# Changing a minibinder against a putative acetyltransferase

The target is a putative acetyltransferase, or possibly one domain of it.

Target sequence: MFHLRQANSADLLRNYEIWRTAVEATHHFLDAANRETIGKMVAEEYLPNAEFTVAVDDHDLPHAFLGTTEHHMDALFVHADSRGMGLGRLLLDSFRAGKDAVTVDVNEQNPDATGFYERLGFKVTSRSELDDQGRPYPILHLRWDRPKG

Starting binder: SVRERLRELLRELVRLRDLDDQIRKLKRILEFAKRERLSFEQVKGDFKEAFRQFPEEVARILQRIFVSFFFRQAMNRHGGAAASASSRR

Backbone model:
Amino acid sequence: MFHLRQANSADLLRNYEIWRTAVEATHHFLDAANRETIGKMVAEEYLPNAEFTVAVDDHDLPHAFLGTTEHHMDALFVHADSRGMGLGRLLLDSFRAGKDAVTVDVNEQNPDATGFYERLGFKVTSRSELDDQGRPYPILHLRWDRPKG
Amino acid sequence: SVRERLRELLRELVRLRDLDDQIRKLKRILEFAKRERLSFEQVKGDFKEAFRQFPEEVARILQRIFVSFFFRQAMNRHGGAAASASSRR
């Protein structure tokens, strides 16, 4: 059984493991140098300073986390060993509660991610040919709107 | 240069006194950095130096906004864990 809570400093090492295992399992297109650079920023800057929600088991161990800014999903990661347990949906549903619309960006080279969001009602609204660093990694911009009545 | 313009904008940020103005200005500076395709590694020193010039409580808020902005770009650009979020019912 899983429930949600806010992350705290005791979760730091575990949340890094969630990120690392998830990225290793799903982001094969990311070369080792970029992964190391991002991992350093995650461990040293993001996890210590950001606020995010974790999905924890009955032993209070995190298996997934969600970071957001206003109505945008910054990050949604599930530990590689905990995939297929509905944790992504659990976190997403909590974020969407009380909102008329939310957004997320997905790398085009990760079609499983696009499929996940589309099954949950997101639609692709636009595409950027280059990433924010000008590299040829296209980005799909997705939006969910709360269904009418 | 783009880096010199970034430093000018950060100096303008440091001169602001109101927290809401500081947050709005920081967000504009971050969007500038995004438009100019500056990486986290290229800019982190300049932002951290600017943040050190604020009282600790304000610096912490601005640091949080800064790191969340770049983390979002890095992770959303790489699929934001969408494959990890895959629901297998």

All structures and binding effects described here are computed, and none has been measured.

## Q63L

Q63, in the binder's fourth helix, rests against N49 in a target loop. Probably, Q63L leaves the binder holding the target more tightly, and this design becomes the reference. Leucine keeps the N49 contact, while binder A74, H78 and A85 each lose one. No new partner explains the gain, though leucine favors a helix and may cost less to bury than a polar amide.

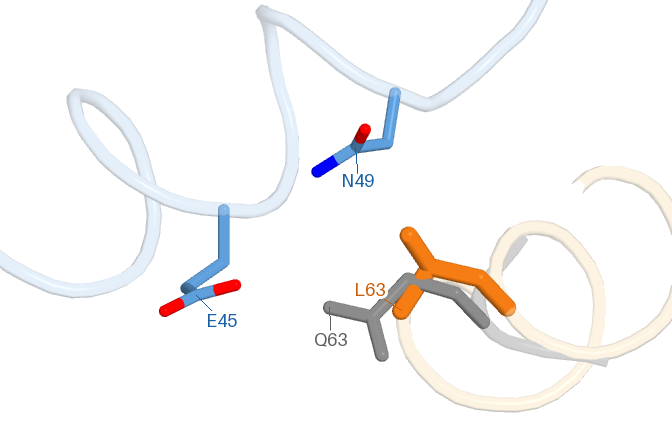
Q63L beside target E45 and N49, with the old side chain gray, the new one orange and target residues blue. Each close-up shows one of several predicted models, with close polar atoms joined by dashes; the discussion ignores those that don't recur across predictions.

## K34R

K34, in the binder's second helix, forms a salt bridge with target D132. For the binder carrying K34R, predicted association is on par with the reference. Arginine makes the same bridge, so either positive side chain seems to serve. K34 stays.

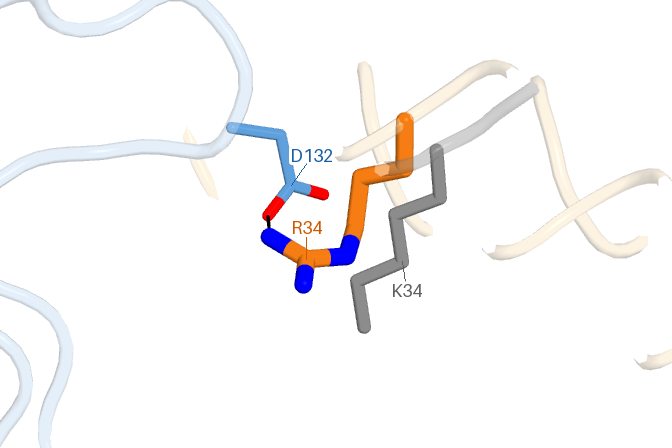
K34R with target D132.

## F40K/G80M

F40, in the binder's third helix, lies against target M41 and E45. G80, in the binder's tail, only grazes target H27 and F77. The predicted verdict on F40K/G80M is a loss, and neither change is kept.

The binder shifts, and M80 reaches target W19, V23, H27, L30 and I38, with a backbone hydrogen bond to N107. K40, however, hardly meets the target, and the salt bridges from binder K34 and K48 disappear. Losing the aromatic ring may outweigh what methionine adds, but the two effects cannot be separated.

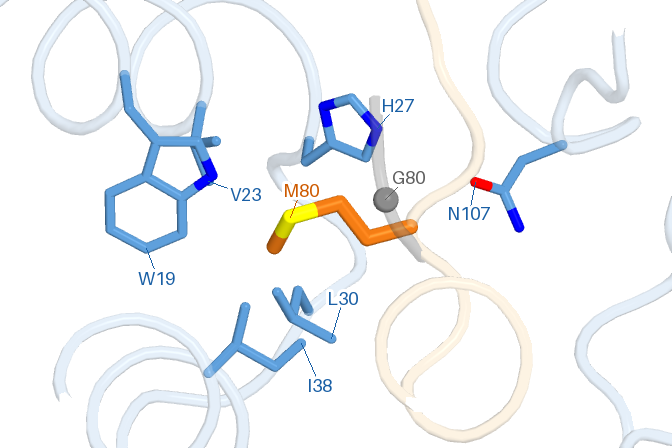
G80M with target W19, V23, H27, L30, I38 and N107, the old binder overlaid on the new pose.

## A85K

Binder A85, farther along the tail, just brushes target G84. A85K probably leaves binding about as tight as before. Lysine also only skims G84, apparently finding no partner for its charge. A85 stays.

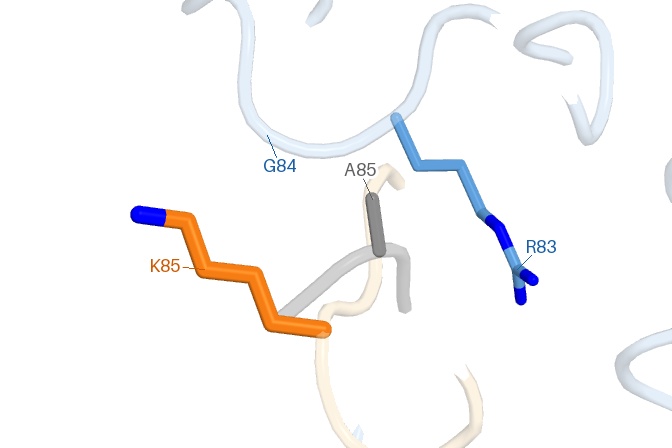
A85K near target R83 and G84.

## G80I

Binder G80 has no side chain and sits at the edge of contact with target H27 and F77. With G80I, predicted association is strongly favored over the reference, which this design replaces.

The pose shifts and isoleucine settles against target V23, H27, L30 and F77, although binder K34 loses its salt bridge. A branched hydrocarbon probably suits this largely nonpolar patch, and may also restrain the tail. Methionine reached the same region, which casts suspicion on F40K in that earlier pair without proving it responsible.

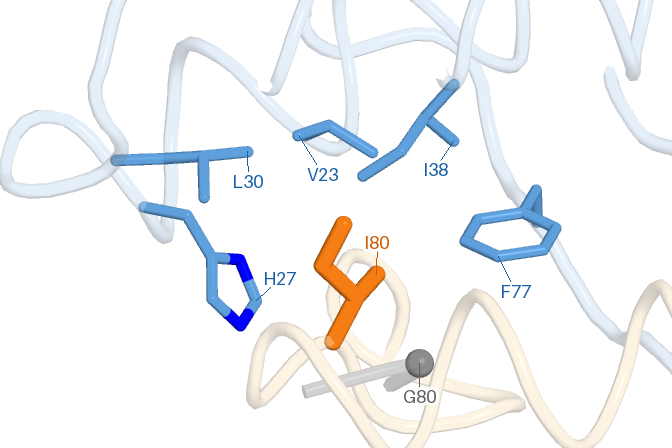
G80I with target V23, H27, L30, I38 and F77, the old binder overlaid on the new pose.

## A83K

Binder A83, in the tail, touches Y117 on a target helix. The computed verdict on A83K is neutral, so A83 stays. Lysine extends across target L76, F116 and Y117, and nearby binder residues gain backbone hydrogen bonds. The cost of placing a charge among nonpolar groups may cancel the added contact.

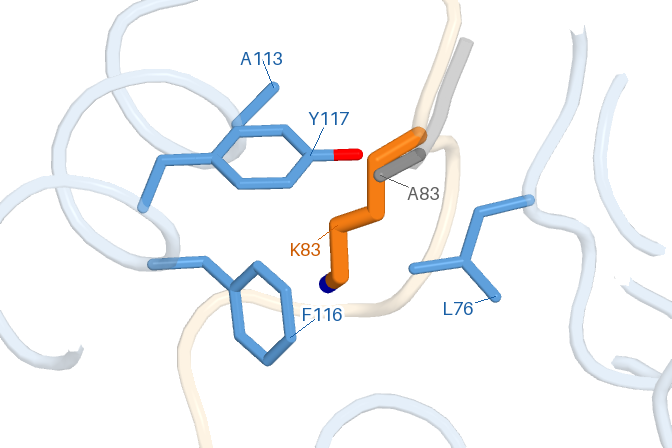
A83K with target L76, A113, F116 and Y117.

## A82G/S87A

In the binder's tail, A82 makes a backbone-to-backbone hydrogen bond with target L76, and S87 lightly touches target F116 and R119. A82G/S87A probably tightens binding, and both changes enter the reference.

Neither new residue makes much contact itself. Instead, the backbones of binder I80 and A81 gain hydrogen bonds to target N107, while I80 leaves target F77. Glycine's flexibility may let the tail line up with the strand bearing N107, though neither change is tested alone.

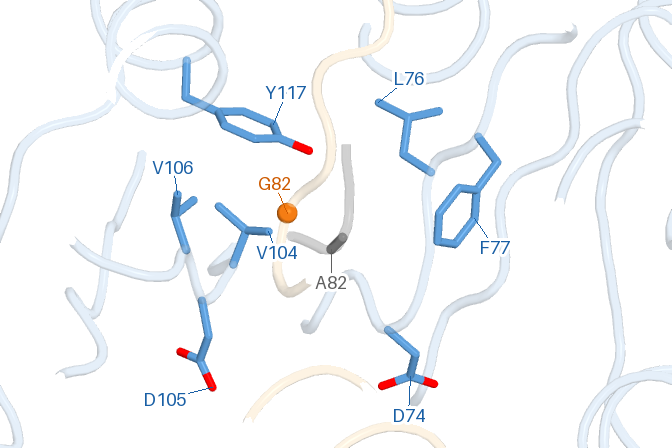
A82G with target L76, F77, D105, V106 and Y117 among the residues shown.

## R77I/A85Q

Binder R77, near the end of the fourth helix, sits close to the like charge of target R135. Binder A85 now rests on target L76 and F116. With R77I/A85Q, predicted association is strongly disfavored relative to the reference, and both changes are dropped.

The pose shifts, Q85 finds no lasting contact, and binder H78 loses target L30 and N34. I77 lands on target V23, H27 and F77, overlapping the patch that binder I80 occupies in the reference. A second isoleucine may compete for that site, although A85Q could also contribute.

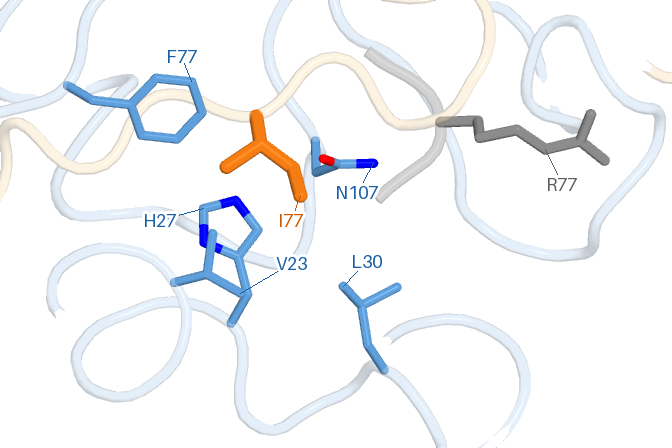
R77I with target V23, H27, L30, F77 and N107, the old binder overlaid on the new pose.

## H78N

H78, at the end of the binder's fourth helix, lies against target L30, N34 and I38. The predicted verdict on H78N is neutral. Asparagine keeps L30 and I38, suggesting that a smaller polar side chain can stand in for the ring. H78 stays.

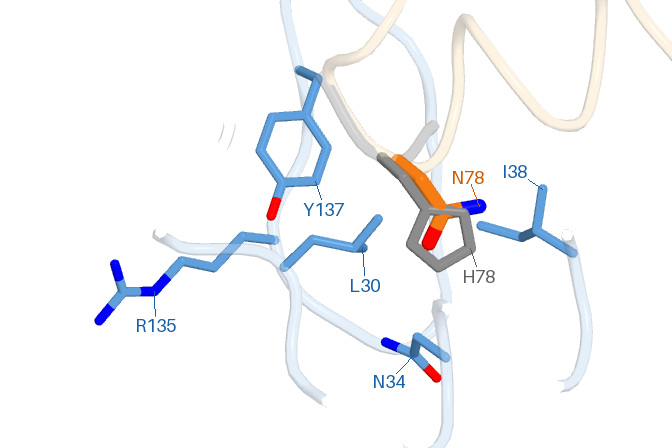
H78N with target L30, N34, I38, R135 and Y137.

## R35K

R35, in the binder's second helix, has no persistent contact with the target. R35K probably leaves the binder holding just as tightly. Lysine also stays out of the interface and preserves the charge, so the target likely senses little difference. R35 stays.

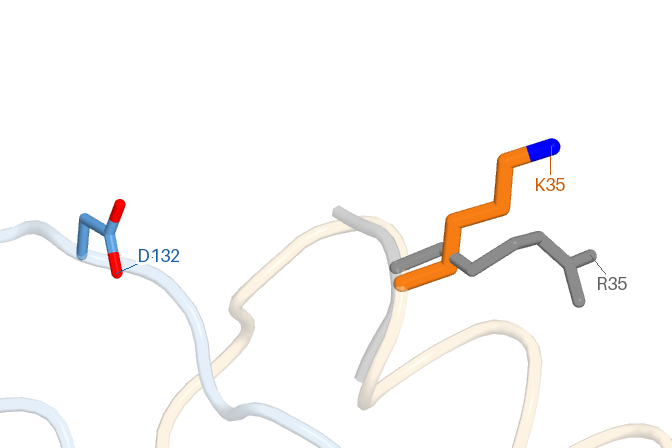
R35K with target D132.

## F40H/A81V

Binder F40 covers target M41 and E45. Binder A81 touches target V106 and hydrogen-bonds through its backbone to N107. For the binder carrying F40H/A81V, predicted association is far less favorable than for the reference, and neither change is kept.

H40 retains E45 but loses M41. V81 spreads over target D105, V106, N107 and I139, but the backbone-to-backbone bond with N107 is gone. Either a more polar ring at 40 or a bulkier residue in the closely fitted tail could explain the loss.

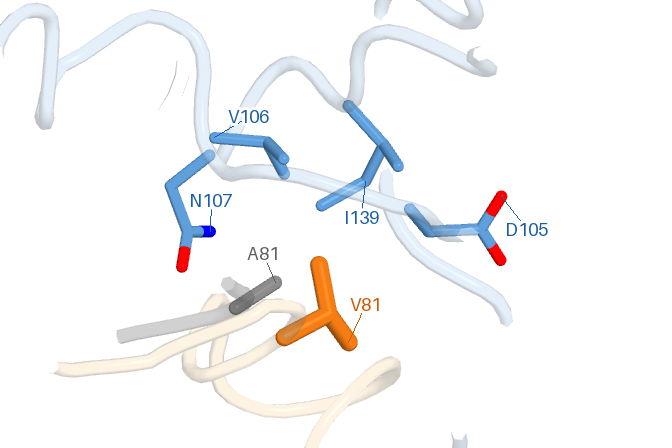
A81V with target D105, V106, N107 and I139.

## N76T/S84F

N76, in the binder's fourth helix, touches target I139 and makes a backbone hydrogen bond to N107. Binder S84, in the tail, has no stable partner. The computed verdict on N76T/S84F is neutral, so the reference stands. T76 keeps I139 but loses the hydrogen bond, while F84 meets target F116. These effects may offset each other, or both may be small.

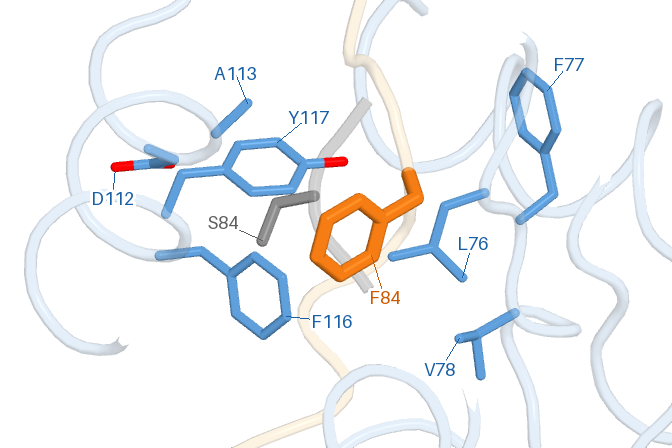
S84F with target L76, F77, A113, F116 and Y117 among the residues shown.

## V67R

V67, in the binder's fourth helix, nestles against target E45, Y46 and N49. V67R probably leaves the binder holding far less tightly, and it is discarded. The model cannot place this binder with confidence, so the arginine's contacts are unknown. A long, charged side chain may simply not fit where valine does, even with E45 nearby.

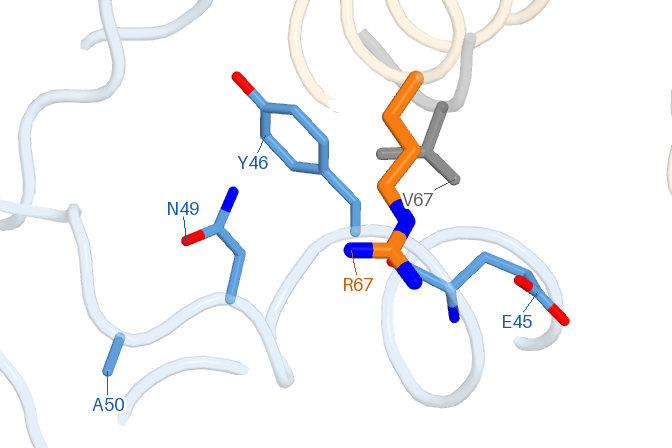
V67R with target E45, Y46, N49 and A50.

## H78V

Binder H78 contacts target L30, N34 and I38. With H78V, predicted association is strongly disfavored relative to the reference, and histidine stays.

The pose shifts, with valine moving onto target V23, H27 and L30. Its backbone bonds to H27 and N107, while binder I80 loses its own N107 bond and binder V67 leaves target Y46. Since asparagine is tolerated here, the trouble may be that a nonpolar residue is drawn into the I80 site, much as I77 appears to be.

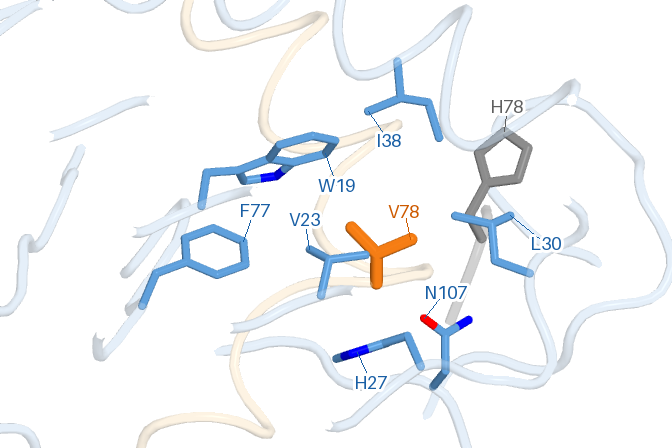
H78V with target W19, V23, H27, L30, I38, F77 and N107, the old binder overlaid on the new pose.

## R64S

R64, in the binder's fourth helix, lies against target A50 and E51 and forms a salt bridge with E51. The predicted verdict on R64S is a gain, and it joins the reference. Serine only grazes target N49, A50 and E51, so the contacts do not explain the result. Perhaps the bridge repays too little of the cost of holding a long, well-hydrated side chain in place.

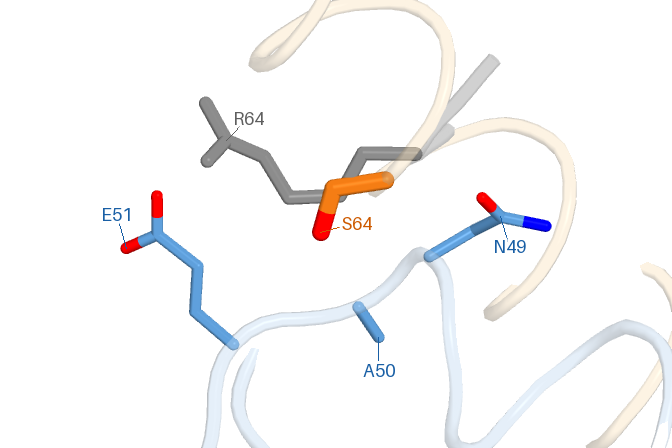
R64S with target N49, A50 and E51.

## A85M/S86D

In the binder's tail, A85 now only skims target L76, A113 and Y117, and S86 has no lasting contact. A85M/S86D probably leaves binding about as tight as the reference, and neither change is kept. M85 brushes target T26, L76, V78 and A113, and D86 brushes the region around target R83. Neither appears to settle firmly enough to matter.

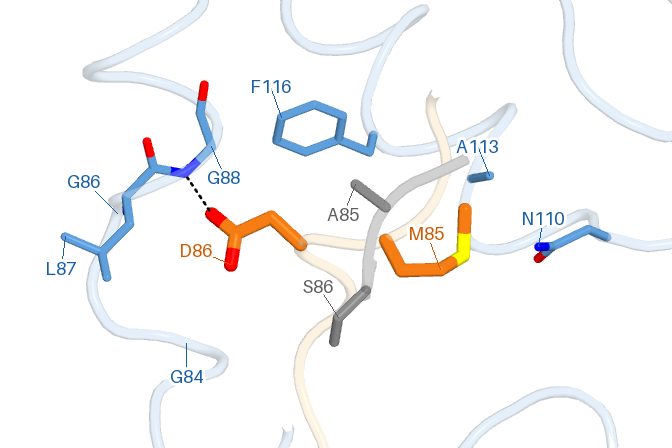
A85M/S86D with target G84, G86, L87, G88, N110, A113 and F116.

## The resulting binder

The best design carries Q63L/R64S/G80I/A82G/S87A. It is predicted to bind far better than the starting binder, with a confidently modelled interface.

Final binder: SVRERLRELLRELVRLRDLDDQIRKLKRILEFAKRERLSFEQVKGDFKEAFRQFPEEVARILLSIFVSFFFRQAMNRHGIAGASASARR

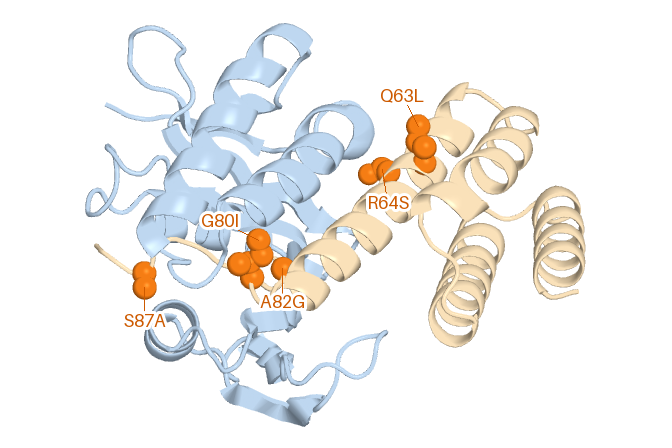
The final complex, with the target pale blue, the binder pale orange and side chains that differ from the start as orange spheres.

## What this target wants from a binder

The predictions favor a helix with nonpolar contacts, followed by a tail anchored at position 80. On the helix, they favor leucine at 63 against target N49, a small serine at 64, and compact valine at 67 against target Y46 and N49. Binder F71 lies among target M41, V42, Y46, A75 and F77, and binder R72 pairs with target D74. Both look central, but neither is varied. The same caution applies to the salt bridges from binder K27 to target E70, and from binder K44 and K48 to target E45.

In the tail, the predictions favor isoleucine at 80 against target V23 and H27, the largest gain from a single change. Small residues at 81 and 82 appear to help the backbone bond to target N107. Just before the tail, position 78 accepts polar histidine or asparagine, and R77 ends up paired with target D132. The substitutions tried at binder positions 34, 35 and 83 offer no clear predicted benefit, nor do the designs with changes at 84 to 86.

The predictions argue against arginine at 67 and valine at 78. Less firmly, because these changes come only in pairs, they argue against isoleucine at 77, valine at 81 and polar replacements for F40. Extra contacts seem to help only when they leave the binder's existing anchors in place.